The binder, an antibody Fv, covers a largely helical surface of TadA, a tRNA adenosine(34) deaminase from Bacillota, where charged side chains lie among hydrophobic ones. All structures and binding effects described here are computed, not measured.

Target: MRFLRRAQLKKVMRGPKGKKRPMAVACFPRRVVDRHYMRRALRLAYRAAEIGEVPIGAVLVRRGVVVAEGINHVERDHNGLAHAELLLLEEAGRQYGRRLTDMTLYVTLEPCVMCAGAILHARLGRLVYGADDPERGGCGSQFAIPQHTKNLHHVILRKGILEEEAKQLLQDFFQARRAQAKERNVDGGQKEHGIDDGK

Starting design: VH: EVQLQQSGPELEKPGASVKISCMASGYTSTDDLTNWVKQSNGKSLEWIGNIFPGNGYTRYNQKFKDKATLTVDKSSSTAYMQLKSLTSEDSAVYYCARHGPNLSDIDALEYWGQGTSVTVSS VL: DIVMTQSPATLSVTPGDRVSLSCRASQSVILLSHWYQQKSHESPRLLIKYSSISAIPSRFSGSGSGSDFTLSINSVEPEDVGVYYCQNSTVSSYTFGSGTKLEIK

Predicted complex (target, then binder):
Amino acid sequence: MRFLRRAQLKKVMRGPKGKKRPMAVACFPRRVVDRHYMRRALRLAYRAAEIGEVPIGAVLVRRGVVVAEGINHVERDHNGLAHAELLLLEEAGRQYGRRLTDMTLYVTLEPCVMCAGAILHARLGRLVYGADDPERGGCGSQFAIPQHTKNLHHVILRKGILEEEAKQLLQDFFQARRAQAKERNVDGGQKEHGIDDGK
Amino acid sequence: EVQLQQSGPELEKPGASVKISCMASGYTSTDDLTNWVKQSNGKSLEWIGNIFPGNGYTRYNQKFKDKATLTVDKSSSTAYMQLKSLTSEDSAVYYCARHGPNLSDIDALEYWGQGTSVTVSS
Amino acid sequence: DIVMTQSPATLSVTPGDRVSLSCRASQSVILLSHWYQQKSHESPRLLIKYSSISAIPSRFSGSGSGSDFTLSINSVEPEDVGVYYCQNSTVSSYTFGSGTKLEIK
């Protein structure tokens, strides 16, 4: 882990001026590459948590270069469809065309049914995810949408990359939200928050 | 380039309140967190909290949740921190800070204001 | 809460020396540490993100993961005098180290 970080990160591509750097991360075993990009998706998940969104982050990679990043925007946009994966695939489609066959999507939580369908429609080459979603997961938990044998497009799937870290982030977020809700109920009084508003 | 301009020095008495401003310029988006950091006597930095201007969502360091109140005015790109019930322990330099332009730079504080000195006279 | 412990507290060096500053988190962290430099009478300045290669100036480099992080300066210059802070975060808070003061003999 430590050796990989020092050697690999020195060659990460920089800037939009188009000077392509050697793909140092791509020179390592696939597991090492997958953990590297999943850690970037986890940083994005932290951003989602900081703005009050469920901490799900996603990174799209093409030939060792991050080409798109996404975070959950459900609360910000008042849009139940504004999942990190979907927003990212929409952005990439506008930039790179409707077929993303040479790309890998890294996402911190197992895609739901909606996002699993979007992955197939975008013709994504490879899907890597962190934690399972037992309640809503469309990629092996509740449904196995990408694995369906009659699909016209098949995605190479890998799971469990930084799984415990992704789970811990989600657990910490929901524990913090429950503590905030409990504190509001106990407090009852006229606080500086002004409160409440029944919106 | 993003620049953060803070309000000037404050001299206050114990028990008073003070409100510090942080105005951002050079920014094309209002969707960035403004963080507040305390530095006492040139010692280690303490994160106070941050605020997201898009929805007003705030996070506070537990130590400061009863001391500081963060607000934002999106129309002027200005964030505010109010410190209440001042004591001599609140005498410090207070910084505002923001993240870089990439979404993945969430916890790195790339842009810093010049600092606002608050002095609480005994 | 994460506690960030920096060592040494003070480092006295000669220009041209190669030095290393240590930062340890009280528990393993998901993200790499960031490093800040604060010169006398100035605001802190982001020096290194994620213990990564994006350092400016290039004589600074970061390394480490989990709970142990290092800032290296491969040839100290007189202008590097100041205090260096590491930083990490959780969902609930950001945490800075206590700082390492770098001074010239």

Numbering is sequential along each chain. Binder residues are marked VH or VL, and unmarked residues belong to TadA.

## VL position 52

Q: What does VL p.Ser52Asn do to the starting design?

A: Computed binding holds about level. Neither serine nor asparagine at this CDR-L2 position makes a lasting contact with TadA, so there is probably little to gain or lose. Serine stays.

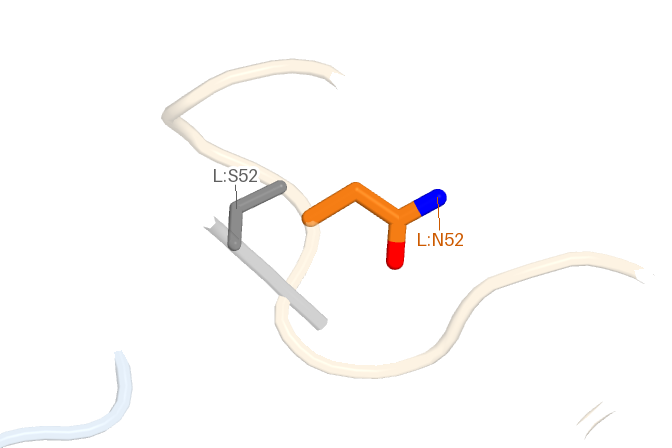
VL p.Ser52Asn, with the old side chain gray and the new one orange; target residues, blue in the close-ups, are too distant to appear here. Each close-up shows one of several predicted models, with close polar atoms joined by dashes; the text follows the consensus of the predictions, so the two can differ.

## VH positions 57, 103 and 104

Q: How does VH p.Tyr57Gly + p.Leu103Ile + p.Ser104Ala fare?

A: It underperforms badly in silico, with no reliable binding geometry, and is dropped. In the starting design, VH Tyr57 in CDR-H2 rests against Glu50, Ile51 and Gly52. In CDR-H3, VH Leu103 meets Leu44 and VH Ser104 grazes Arg43. Losing the tyrosine ring is a plausible cause, but the three effects cannot be separated.

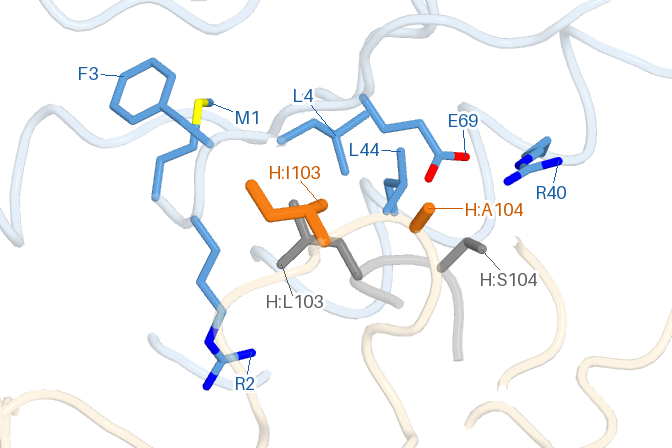
VH p.Leu103Ile + p.Ser104Ala, with target residues including Arg40, Leu44 and Glu69.

## VH position 55, VL positions 53 and 91

Q: What follows from VH p.Asn55Asp + VL p.Ile53Leu + VL p.Val91Tyr?

A: Computed binding goes down steeply, and the mutant, which cannot be placed with confidence, is discarded. Originally, VH Asn55 hydrogen-bonds to the Ile51 backbone, VL Ile53 touches Lys11, and VL Val91 in CDR-L3 nestles against Leu169, Asp172 and Phe173. Aspartate lacks asparagine's side-chain hydrogen-bond donor, and tyrosine may crowd the valine's site. Either could contribute.

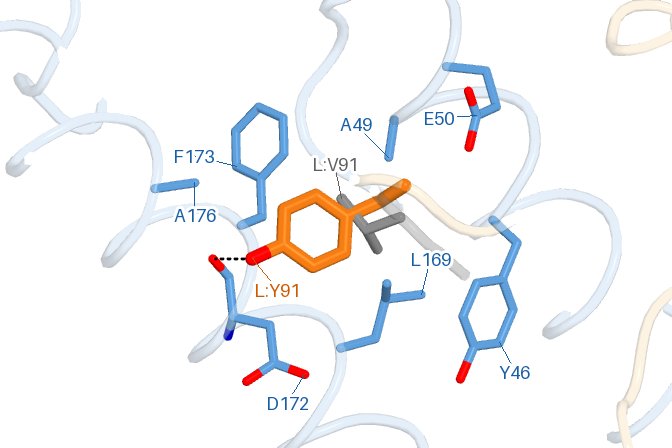
VL p.Val91Tyr, with target residues including Leu169, Asp172 and Phe173.

## VH position 104

Q: Does VH p.Ser104Asn make a difference?

A: Expected affinity hardly moves. Serine grazes Arg43, and asparagine only brushes Arg40 and Arg43. Elsewhere, VH Leu33 gains contact with Arg47 and the VH Ile106 backbone hydrogen-bonds to it, without a net benefit. The starting design remains the best design so far.

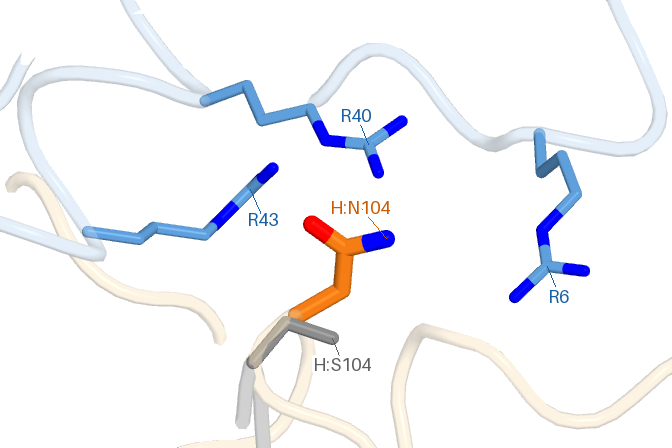
VH p.Ser104Asn, with Arg6, Arg40 and Arg43.

## VH position 106

Q: How does VH p.Ile106Asp compare?

A: It is computed to be unfavorable and is not kept. The CDR-H3 isoleucine lies against Arg43, Tyr46 and Arg47, whereas aspartate just reaches Arg47. The binder shifts, bringing VH His99 against Arg47 and letting VH Ser104 hydrogen-bond to Arg40, but these gains do not compensate. Despite its arginines, this patch apparently prefers nonpolar surface to a short acid.

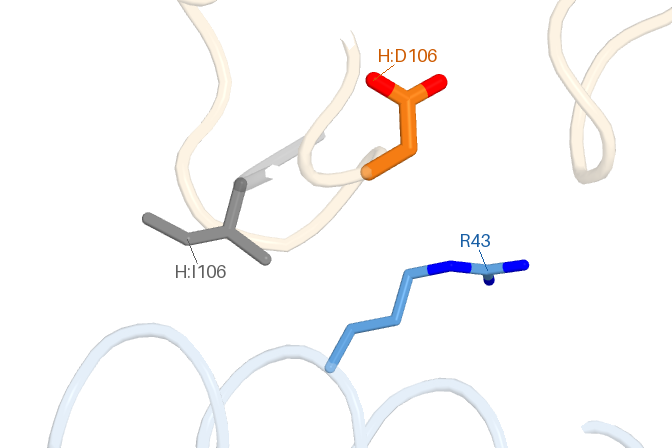
VH p.Ile106Asp, with Arg43.

## VH position 33

Q: What happens with VH p.Leu33Phe?

A: It is expected to reduce affinity greatly, and no dependable complex emerges. The CDR-H1 leucine sits against Glu50, where a larger, rigid ring probably does not fit. Here the loss traces to a single replacement, and leucine stays.

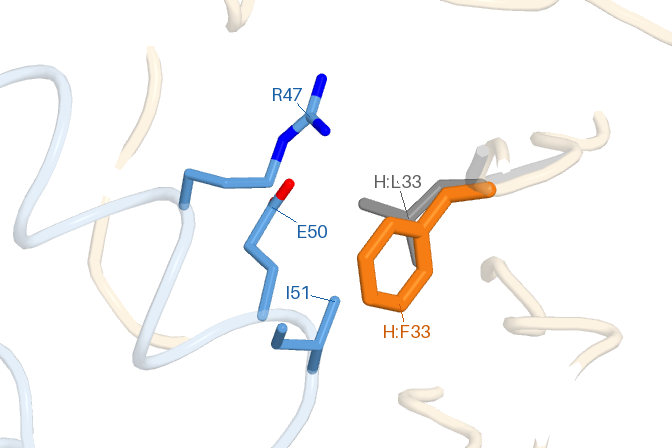
VH p.Leu33Phe laid onto the earlier pose, with Arg47, Glu50 and Ile51.

## VH position 103, VL positions 30 and 31

Q: What comes of VH p.Leu103Tyr + VL p.Ile30Phe + VL p.Leu31Tyr?

A: The combination is computed to be strongly unfavorable, leaves the binder's placement uncertain, and is set aside. The original side chains contact Leu44, Glu165 and Tyr46, respectively, the latter two from CDR-L1. Three aromatic rings may overfill spaces suited to aliphatic groups, though none can be blamed individually.

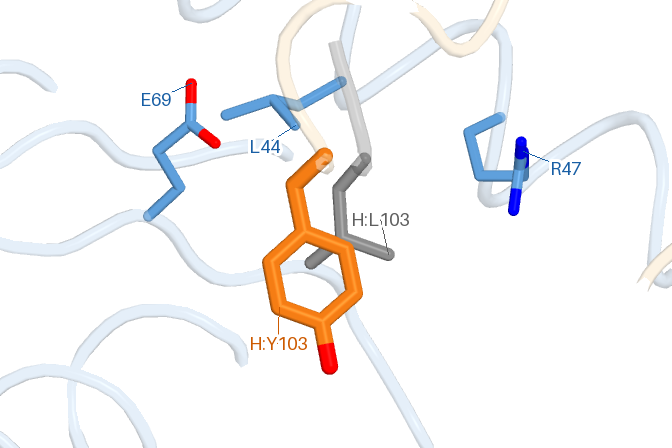
VH p.Leu103Tyr laid onto the earlier pose, with Leu44, Arg47 and Glu69.

## VH positions 33 and 104, VL position 94

Q: Where does VH p.Leu33Trp + VH p.Ser104Ala + VL p.Tyr94Ile lead?

A: Computed binding goes down sharply, with no trustworthy pose, so the starting design stands. VH Leu33 and VL Tyr94 both lean on Glu50, and the tyrosine also hydrogen-bonds to it, which an isoleucine side chain cannot do. VH Ser104 has only its faint contact with Arg43. The result echoes phenylalanine at VH 33 but does not isolate the tryptophan.

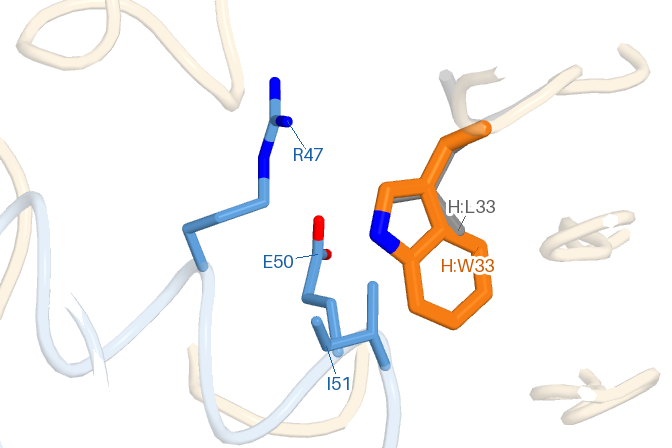
VH p.Leu33Trp laid onto the earlier pose, with Arg47, Glu50 and Ile51.

## VH position 106 again

Q: What about VH p.Ile106Tyr?

A: The mutant roughly ties the best design so far in silico. Tyrosine keeps isoleucine's contacts with Tyr46 and Arg47 and trades Arg43 for Glu50. Unlike aspartate, it preserves broad packing, which may explain why it is tolerated. It is not adopted.

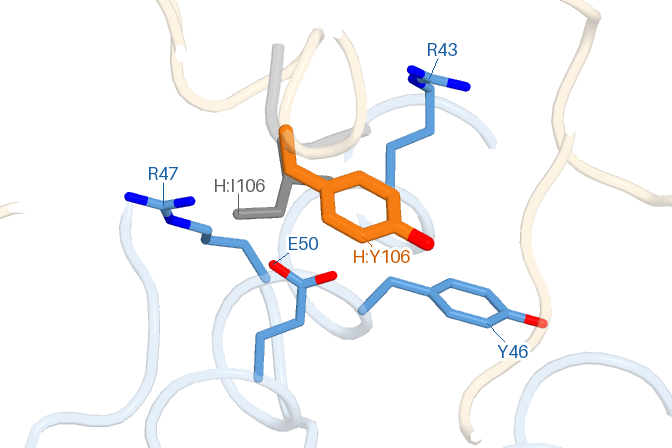
VH p.Ile106Tyr, with Arg43, Tyr46, Arg47 and Glu50.

## VL position 53

Q: What is the effect of VL p.Ile53Glu?

A: It is expected to enhance affinity, and the mutant becomes the best design so far. The CDR-L2 isoleucine touches Lys11, yet glutamate forms no persistent contact, so no salt bridge explains the gain. The binder shifts, VH His99 hydrogen-bonds to Arg47, and VH Leu103 meets Glu69. The benefit may therefore be indirect.

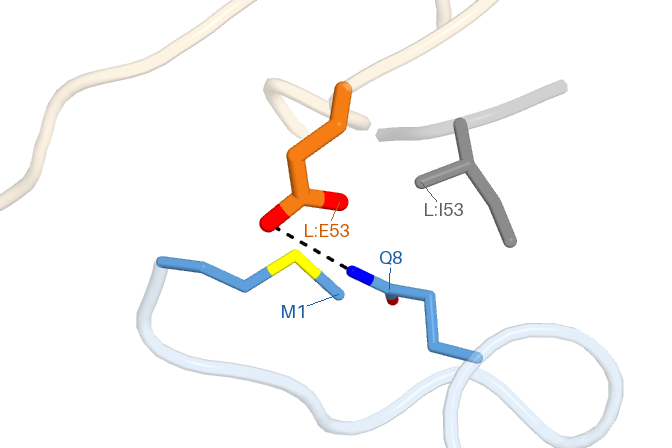
VL p.Ile53Glu, with Met1 and Gln8.

## VL position 28

Q: With VL Glu53 in place, what does VL p.Ser28Thr do?

A: Computed binding is essentially unchanged. Neither residue at this CDR-L1 position engages TadA consistently, so the added methyl group probably has nothing to rest against. Serine is retained.

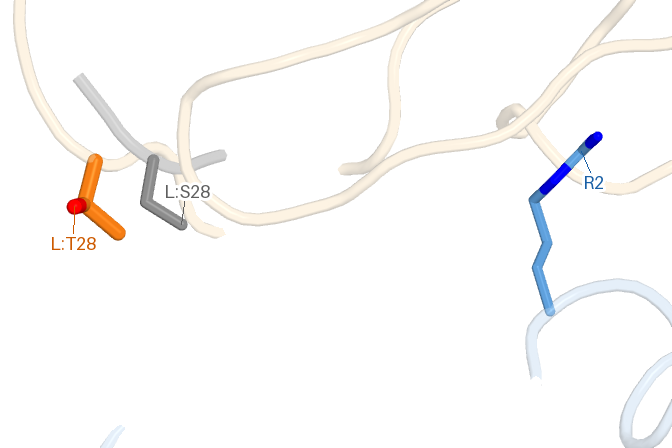
VL p.Ser28Thr, with Arg2.

## VH positions 52, 106 and 107

Q: How does VH p.Phe52Tyr + p.Ile106Pro + p.Asp107Gly perform?

A: It outperforms the best design so far in silico, and all three replacements carry forward. VH Tyr52 keeps phenylalanine's contact with Ile51. VH Pro106 holds Arg43 and Tyr46 but releases Arg47. VH Asp107 has no regular partner, whereas glycine's backbone hydrogen-bonds to Glu50. The binder shifts, and VH Leu103 leaves Leu44 and Glu69. Reshaping CDR-H3 and removing an acid near Glu50 may help, but the credit belongs to the set.

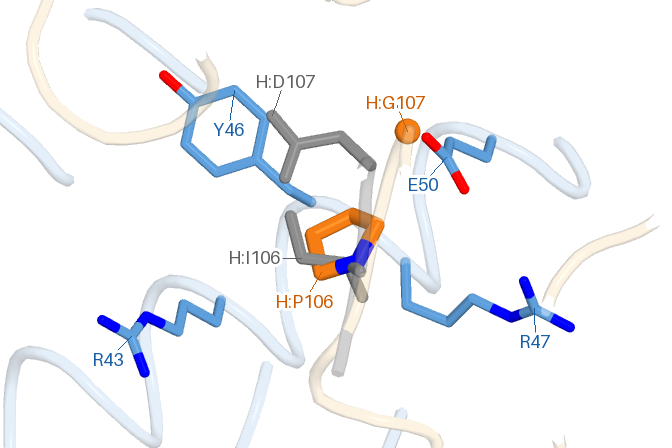
VH p.Ile106Pro + p.Asp107Gly, with Arg43, Tyr46, Arg47 and Glu50.

## VL position 50

Q: What does VL p.Tyr50Asp change?

A: The computed effect is neutral. The CDR-L2 tyrosine lies against Arg43, and aspartate forms a salt bridge with it instead. The ion pair seems worth about as much as the packing it replaces, and tyrosine stays.

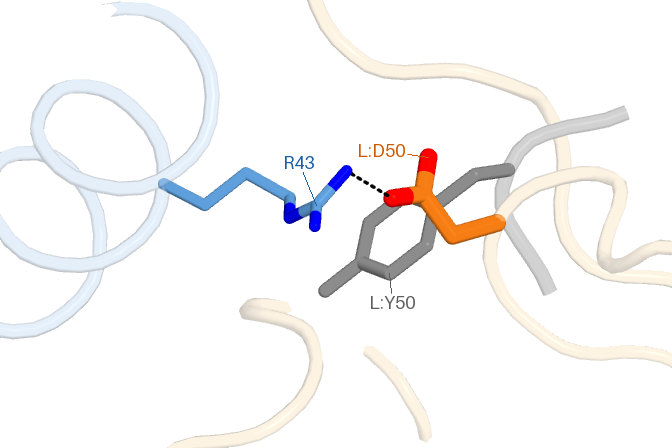
VL p.Tyr50Asp, with Arg43.

## A return to VH position 104

Q: How does VH p.Ser104Glu turn out?

A: Expected affinity stays about the same, so serine remains. In the current pose, serine only skims Arg40, Arg43, Leu44 and Glu69. Glutamate forms salt bridges with both arginines and a backbone hydrogen bond to Arg43, but it also approaches Glu69. That repulsion and the cost of shedding water may cancel the gains.

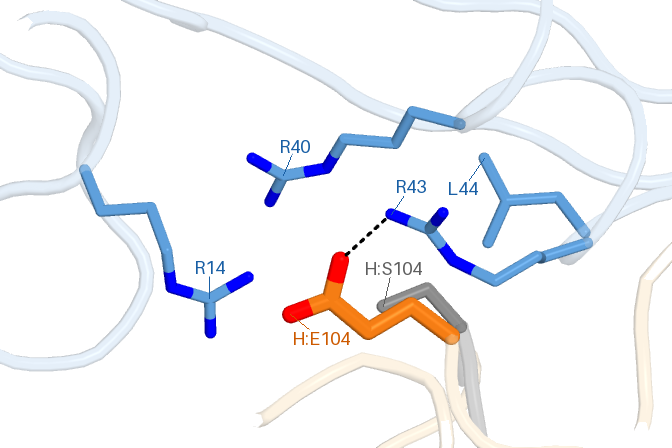
VH p.Ser104Glu, with Arg14, Arg40, Arg43 and Leu44.

## Alanine at VH position 104

Q: What does VH p.Ser104Ala do on its own?

A: Computed binding goes up, making this the best design so far. Alanine turns serine's glancing contacts into packing against Leu44 and a backbone hydrogen bond to Arg43. A small nonpolar group plausibly fits here without the desolvation cost of serine, asparagine or glutamate. Its presence in two poorly performing mutants, on an earlier background, shows how combinations can hide a useful replacement.

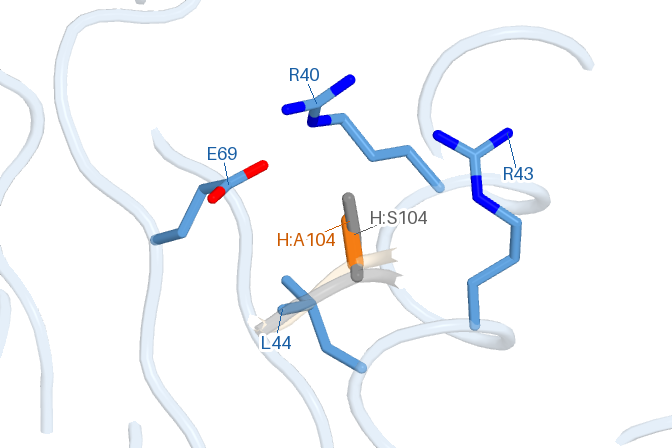
VH p.Ser104Ala, with Arg40, Arg43, Leu44 and Glu69.

## VL position 32

Q: What results from VL p.Leu32Tyr?

A: There is no clear change in silico, and leucine is kept. The CDR-L1 leucine has no stable contact, while tyrosine just brushes Arg39. Neighboring VL Leu31 loses its contact with Arg43, so the ring appears to bring no net advantage.

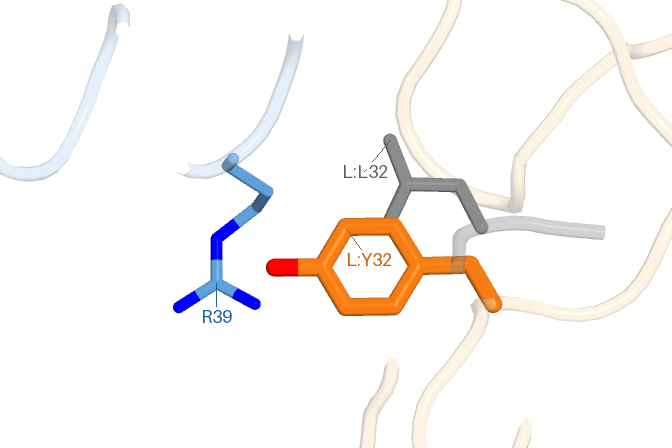
VL p.Leu32Tyr, with Arg39.

## What TadA wants from a binder

The overall best design carries VH p.Phe52Tyr + p.Ser104Ala + p.Ile106Pro + p.Asp107Gly together with VL p.Ile53Glu. It far outperforms the starting design in silico, with a confidently modelled interface.

Final design: VH: EVQLQQSGPELEKPGASVKISCMASGYTSTDDLTNWVKQSNGKSLEWIGNIYPGNGYTRYNQKFKDKATLTVDKSSSTAYMQLKSLTSEDSAVYYCARHGPNLADPGALEYWGQGTSVTVSS VL: DIVMTQSPATLSVTPGDRVSLSCRASQSVILLSHWYQQKSHESPRLLIKYSSESAIPSRFSGSGSGSDFTLSINSVEPEDVGVYYCQNSTVSSYTFGSGTKLEIK

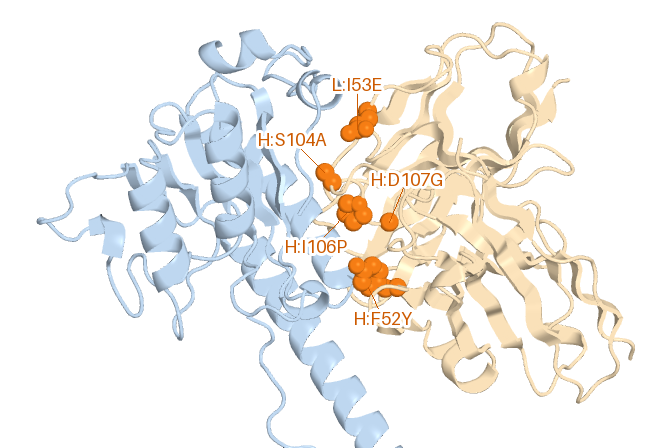
The whole final complex, with TadA pale blue, the binder pale orange, and side chains that differ from the start as orange spheres.

The predictions favor a binder centered on the helix running from Arg43 to Ile51. Around Glu50 and Ile51, they favor leucine at VH 33 and aromatic rings at VH 52 and 57, with hydrogen bonds to Glu50 from VL Tyr94 and the VH Gly107 backbone. Arg47 takes a salt bridge from VH Asp32 and a hydrogen bond from VH His99. Arg43, Leu44 and Tyr46 suit small, nonpolar VH Ala104 and the packing of VH Pro106. Aliphatic VL Ile30 and VL Leu31 also cover Tyr46, while VL Val91 meets Leu169 and Phe173, although these three binder positions are tested only in combinations. Glutamate is favored at VL 53 despite having no direct partner.

The predictions argue against an aromatic ring at VH 33, aspartate at VH 106, and enlarging several packed aliphatic residues at once. New salt bridges to Arg40 or Arg43 bring no computed gain, so close fit appears a better guide than charge matching on this surface.